The target is the ATPase component of an ABC-type transport system from Burkholderiales, possibly just one domain of it. Its binding site mixes helices and loops, with hydrophobic side chains bordered by arginines.

Target sequence: MKSDAWLQVDALDVVAAAHQPALARNLSFRLQPGQRLGLIGRNGAGKSTLLRQLAGLLPLHGERAAVQLAGQPLSELGPERLAALRTLMPAQPRDRFNLSALALLELSQPEPDGPSAHEALRRVDAWALRDRPVLDLSAGERQRVSLAQALVQGATLLLLDEPVAFQDPGHQSLVGTVLSNLSDRVVVFCAHDVNWVARCATHVLGLGLQQQAQGWFFDTCEAALQAERLHHLYDCRWTQLRDANGLSAWVAL

Starting minibinder, 64 residues: MSEKEKVKILKEAYRKLRRYGSSDPEKLDELYEIFKDMLKKHGFSDEEVDEIFDLLANIGGIPR

The binder's first and third helices meet target F97 and L107, while acidic residues on the third pair with target R94 and R96. Every structure and outcome here is computed, not measured. Each mutant is built on the current lead, initially the starting design, and compared with it.

Problem: Tell me whether L10R+G60L affects binding.

Solution: It seems to: predicted binding weakens sharply. Binder L10, on helix 1, lies against target F97 and L107, while G60, on helix 3, grazes target A83 and R86. The mutant cannot be placed reliably. Burying a charge is a plausible cause, though leucine may also crowd the space that glycine left open.

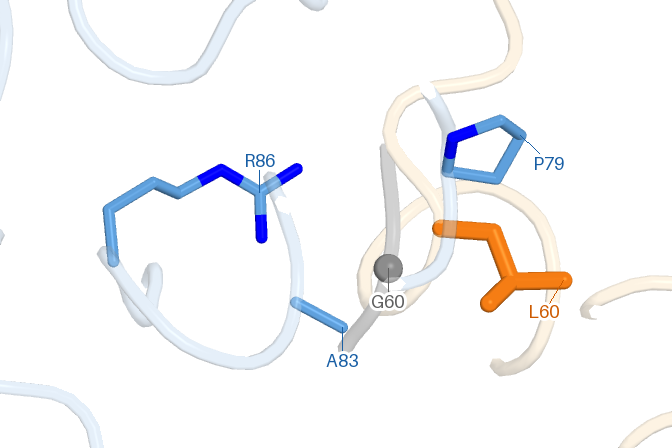
G60L with target P79, A83 and R86; close-ups show the old side chain in gray, the new in orange and target residues in blue. Here and below, any dashes link polar atoms that lie close in one sampled model; the text goes by what most predictions agree on, which may be fewer bonds.

Problem: Should K4H+E48D go into the affinity-maturation round?

Solution: No; it is predicted to undermine binding. Binder K4, on helix 1, has no lasting contact, but E48, on helix 3, leans on target F97. The shorter aspartate may not reach the ring, although the mutant's model is too uncertain to tell.

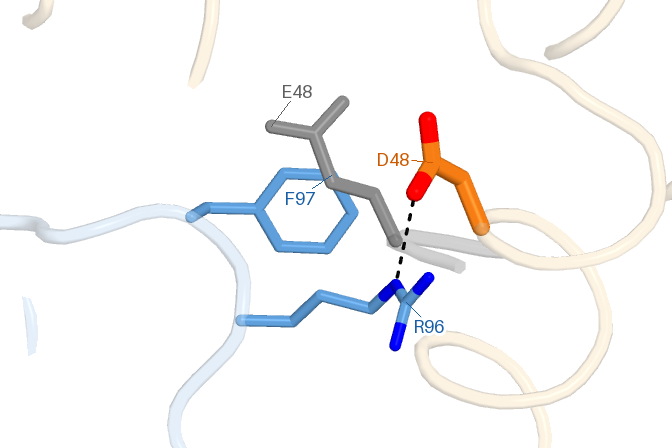
E48D with target R96 and F97.

Problem: Choose one label for I59M: beneficial, detrimental, or neutral.

Solution: Neutral, by prediction. This helix 3 residue keeps its backbone hydrogen bonds to target R86 and Q153. Methionine adds packing against target S108 and Q153, and binder N58 meets target L88, but these bring no clear advantage. I59 stays.

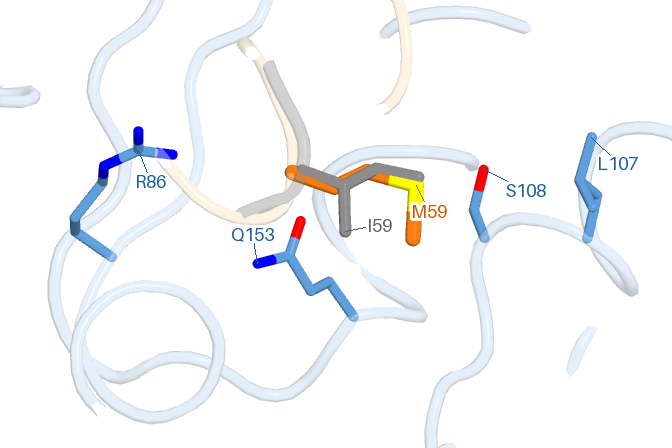
I59M with target R86, L107, S108 and Q153.

Problem: Does K6Q leave affinity intact?

Solution: No, predicted affinity actually increases, making this the current lead. On helix 1, lysine skims target L99, and glutamine skims both L99 and F97. Binder D50 gains a salt bridge to target R96, while hydrogen bonds to target Q109 and R86 are lost. Shedding a positive charge may suit this arginine-rich site, but the contacts give no clear explanation.

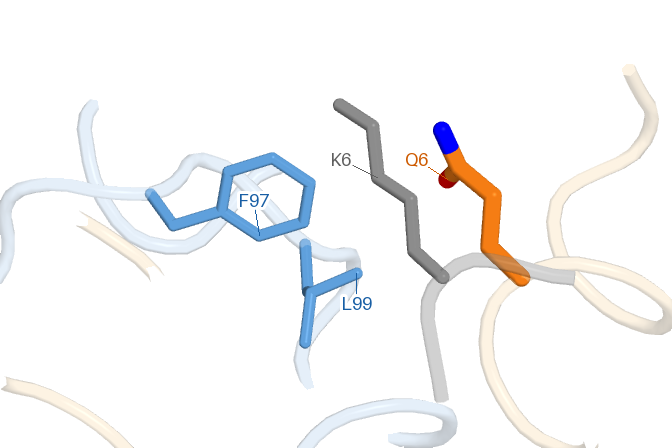
K6Q with target F97 and L99.

Problem: Determine whether L10E+D54E retains, exceeds, or falls short of the current lead's binding.

Solution: It falls far short in the prediction, with no dependable bound arrangement. D54E, on helix 3, preserves the charge that pairs with target R96. L10E puts a carboxylate against hydrophobic target F97 and L107, making it the likelier culprit.

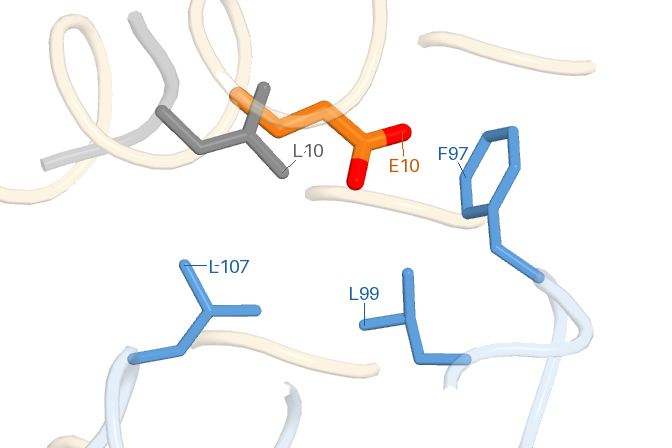
L10E with target F97, L99 and L107.

Problem: Does K11E+G61V weaken binding?

Solution: Yes, modelled binding drops steeply, and the binder's placement becomes uncertain. Binder K11, on helix 1, touches target L107 and donates a hydrogen bond to the target E106 backbone, which glutamate cannot do. Binder G61, in the tail, sits near target L57 and R86, where branched valine may fit poorly. Either could be responsible.

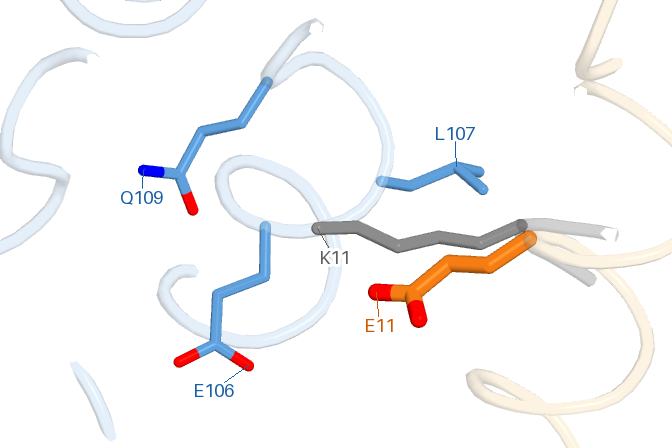
K11E with target E106, L107 and Q109.

Problem: Tell me whether N58Q+G61A affects binding.

Solution: It seems to: predicted binding improves, and both substitutions join the current lead. On helix 3, N58 has no stable contact, whereas the longer glutamine reaches target P93 and hydrogen-bonds to the target R94 backbone. Binder A61 settles against target L57, and its backbone bonds to target R86. Both gain contacts, so neither gets sole credit.

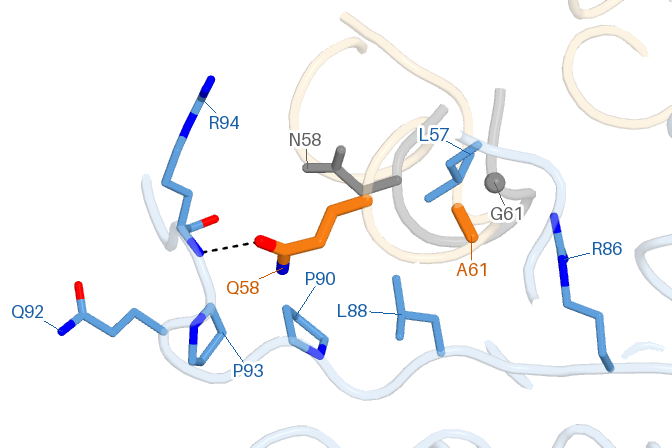
N58Q+G61A with target L57, R86, P93, R94 and their neighbours.

Problem: Should K16I+P63E go into the affinity-maturation round?

Solution: Yes; it is predicted to boost binding and becomes the current lead. Binder position 16, on helix 1, has no persistent contact either way, and in the tail E63 touches target L57 less than proline does. The contacts do not explain the gain, though a more negative binder may complement the target's arginines.

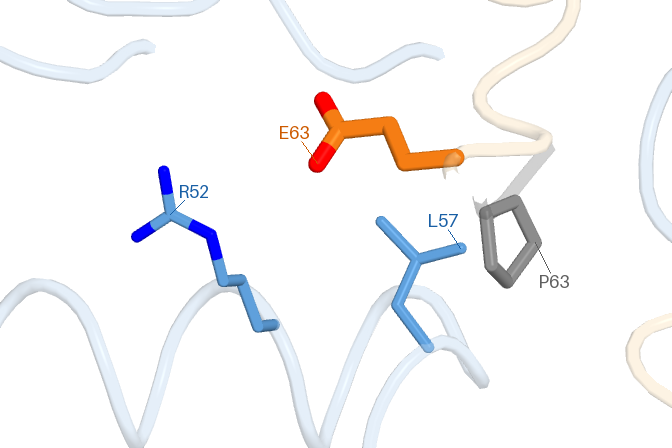
P63E with target R52 and L57.

Problem: Is Y14L+L31V beneficial, detrimental, or neutral?

Solution: Neutral in the model, so neither substitution is kept. Binder position 14, on helix 1, only brushes target L107 as tyrosine or leucine, and position 31, on helix 2, stays out of the interface. Such marginal involvement may be why smaller side chains are tolerated.

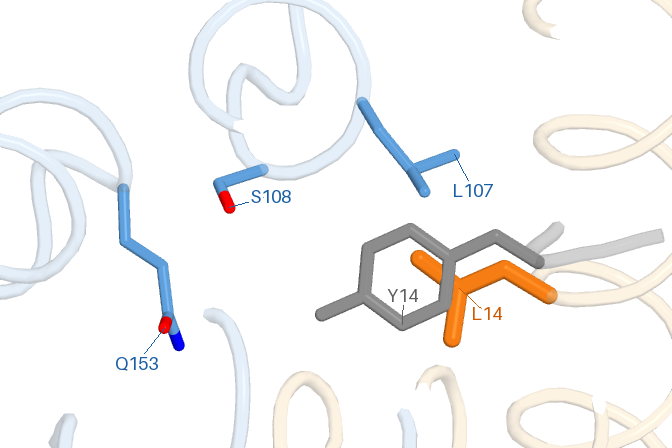
Y14L with target L107, S108 and Q153.

Problem: Does E51Y leave affinity intact?

Solution: No, predicted affinity drops greatly. Binder E51, on helix 3, rests against target R96 and F97, and with tyrosine no convincing complex emerges. The ring may be too bulky here, and it removes a negative charge beside the arginine.

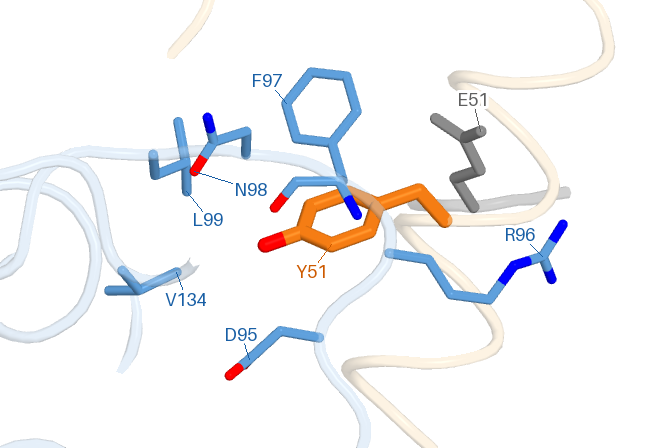
E51Y laid onto the earlier design's pose, with target residues including R96, F97 and L99.

Problem: Determine whether R19K retains, exceeds, or falls short of the current lead's binding.

Solution: It is expected to retain it. On helix 1, arginine grazes target E80, and lysine grazes P79 too. Keeping the charge at this peripheral position probably changes little. R19 stays.

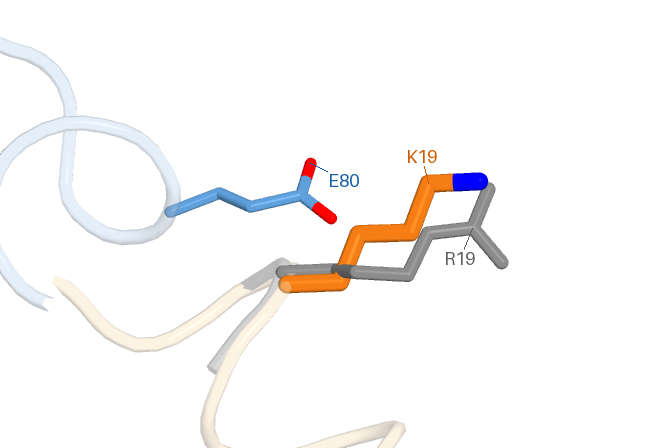
R19K with target E80.

Problem: Does L10G weaken binding?

Solution: Yes, severely, according to the prediction, which no longer places the binder reliably. Glycine removes the side chain that covers target F97 and L107, and may also loosen helix 1. Position 10 can thus fail without any added charge.

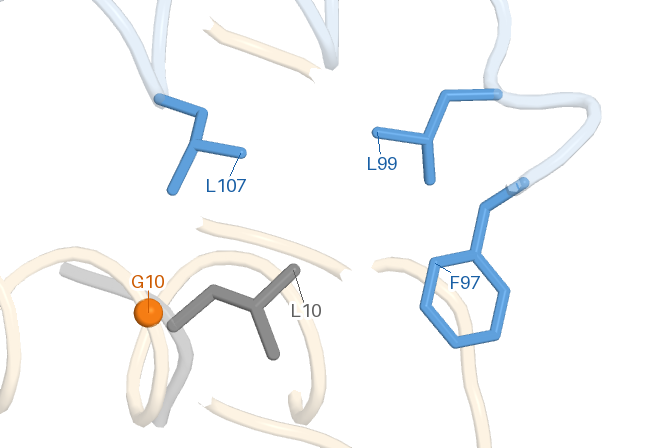
L10G with target F97, L99 and L107.

Problem: Tell me whether L10M+R19K affects binding.

Solution: It doesn't appear to in the model, and the current lead stands. Methionine, hydrophobic and similar in size to leucine, keeps the contacts with target F97 and L107, while binder K19 stays peripheral. Elsewhere, binder E63 gains a salt bridge to target R52, and binder L55 loses touch with target F97.

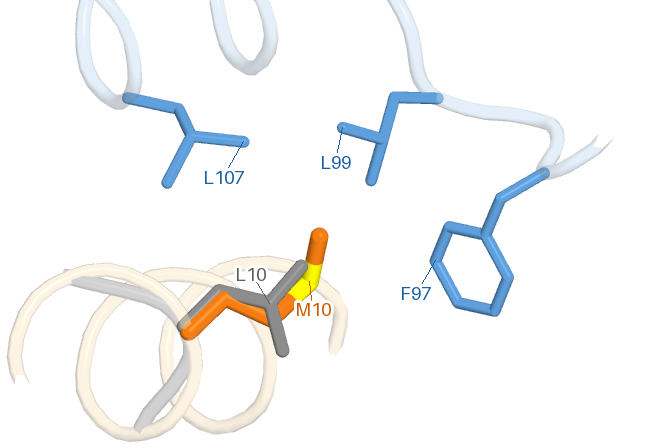
L10M with target F97, L99 and L107.

Problem: Should L10A+E48R go into the affinity-maturation round?

Solution: No; it is predicted to undermine binding badly, leaving no trustworthy complex. Both original residues touch target F97. Alanine is probably too short to replace leucine, and arginine may be repelled by target R96, but their effects cannot be separated.

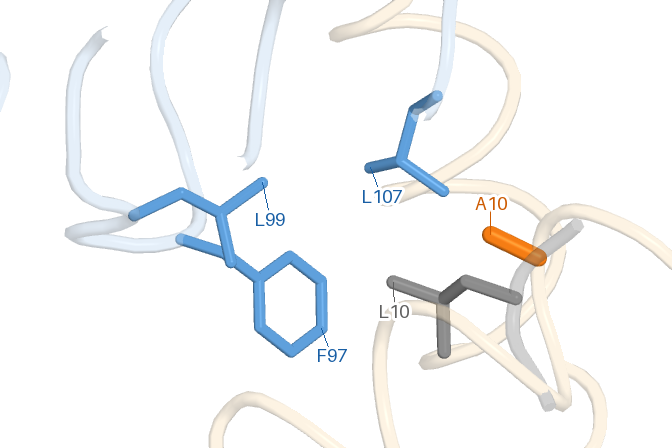
L10A with target F97, L99 and L107.

Problem: Choose one label for I52Q: beneficial, detrimental, or neutral.

Solution: Strongly detrimental, by prediction. Binder I52, on helix 3, presses against target F97, whereas the mutant finds no well-defined position. A polar amide is presumably a poor partner for that ring.

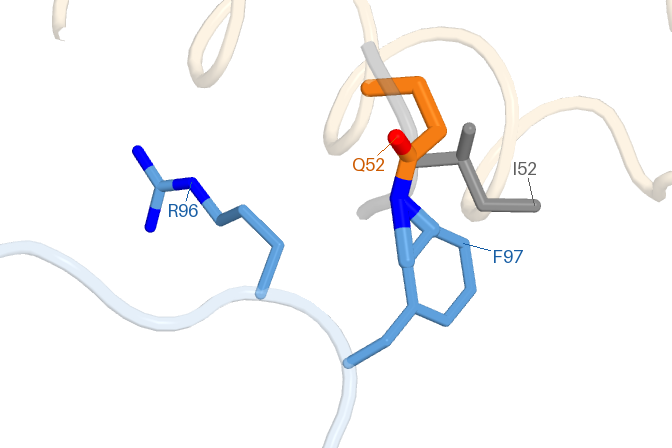
I52Q with target R96 and F97.

Problem: Does S23Q+A57L leave affinity intact?

Solution: No, computed affinity actually increases, and the mutant becomes the current lead. Binder S23, in a loop, makes no regular contact, but glutamine reaches target L57. The binder's own position 57, on helix 3, has no lasting target contact either way. Binder E63 gains a salt bridge to target R52, while binder G60 loses its backbone bond to target R86. Glutamine's reach may help, but it is not tested alone.

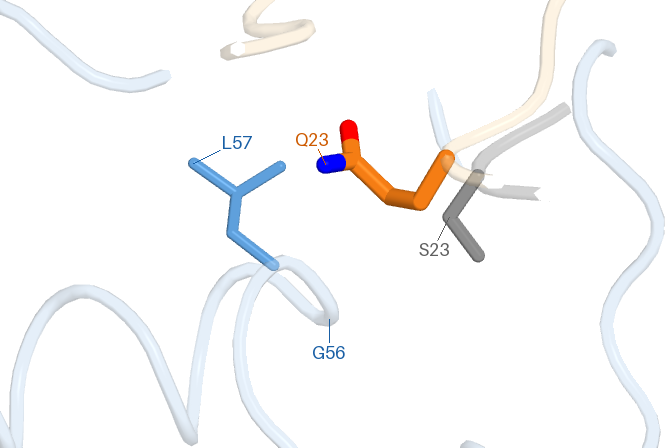
S23Q with target G56 and L57.

Problem: Determine whether I9V+E47K retains, exceeds, or falls short of the current lead's binding.

Solution: It is predicted to retain it, and is not carried forward. Neither binder position 9, on helix 1, nor 47, on helix 3, engages the target before or after, which probably explains why even a charge reversal is tolerated.

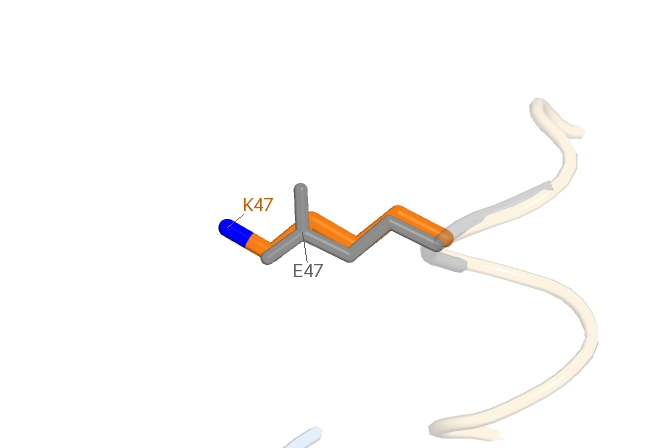
E47K, with no target residue close enough to draw.

The best design carries K6Q+K16I+S23Q+A57L+N58Q+G61A+P63E. It is predicted to bind far better than the start, with a confidently modelled interface.

Final sequence: MSEKEQVKILKEAYRILRRYGSQDPEKLDELYEIFKDMLKKHGFSDEEVDEIFDLLLQIGAIER

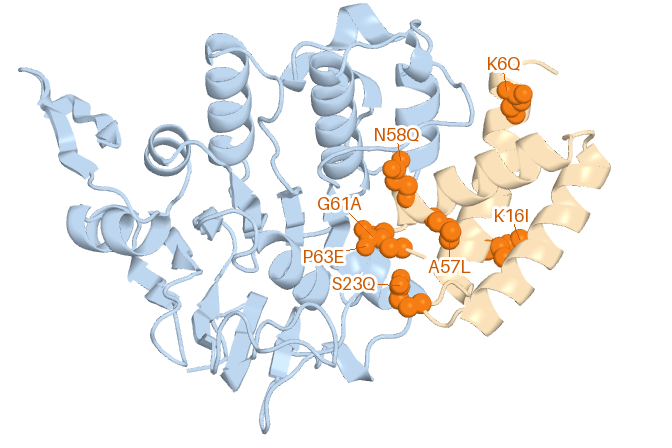
The final complex, with the target pale blue, the binder pale orange and side chains that differ from the start as orange spheres.

The predictions favor a binder that covers target F97 and L107 with hydrophobic side chains, here binder L10, F44, I52, L55, L56 and I59. Position 10 accepts leucine or methionine, and 59 isoleucine or methionine. Around this core, binder E3 and K11 hydrogen-bond to target S100 and E106, respectively, and the acidic binder residues E48, E51 and D54 line target R96 and F97.

At the rim, the predictions favor glutamine at binder position 6. They also favor binder Q58 reaching the target loop around P93, a small alanine at 61, Q23 against target L57, and E63 paired with target R52, although each of these arrives with another substitution.

They argue against glycine at binder position 10, tyrosine at 51 and glutamine at 52. With less certainty, since the evidence comes from paired substitutions, they also discourage a charge or alanine at 10, shortening E48, reversing the charge at 11 or 48, and bulky side chains at 60 or 61.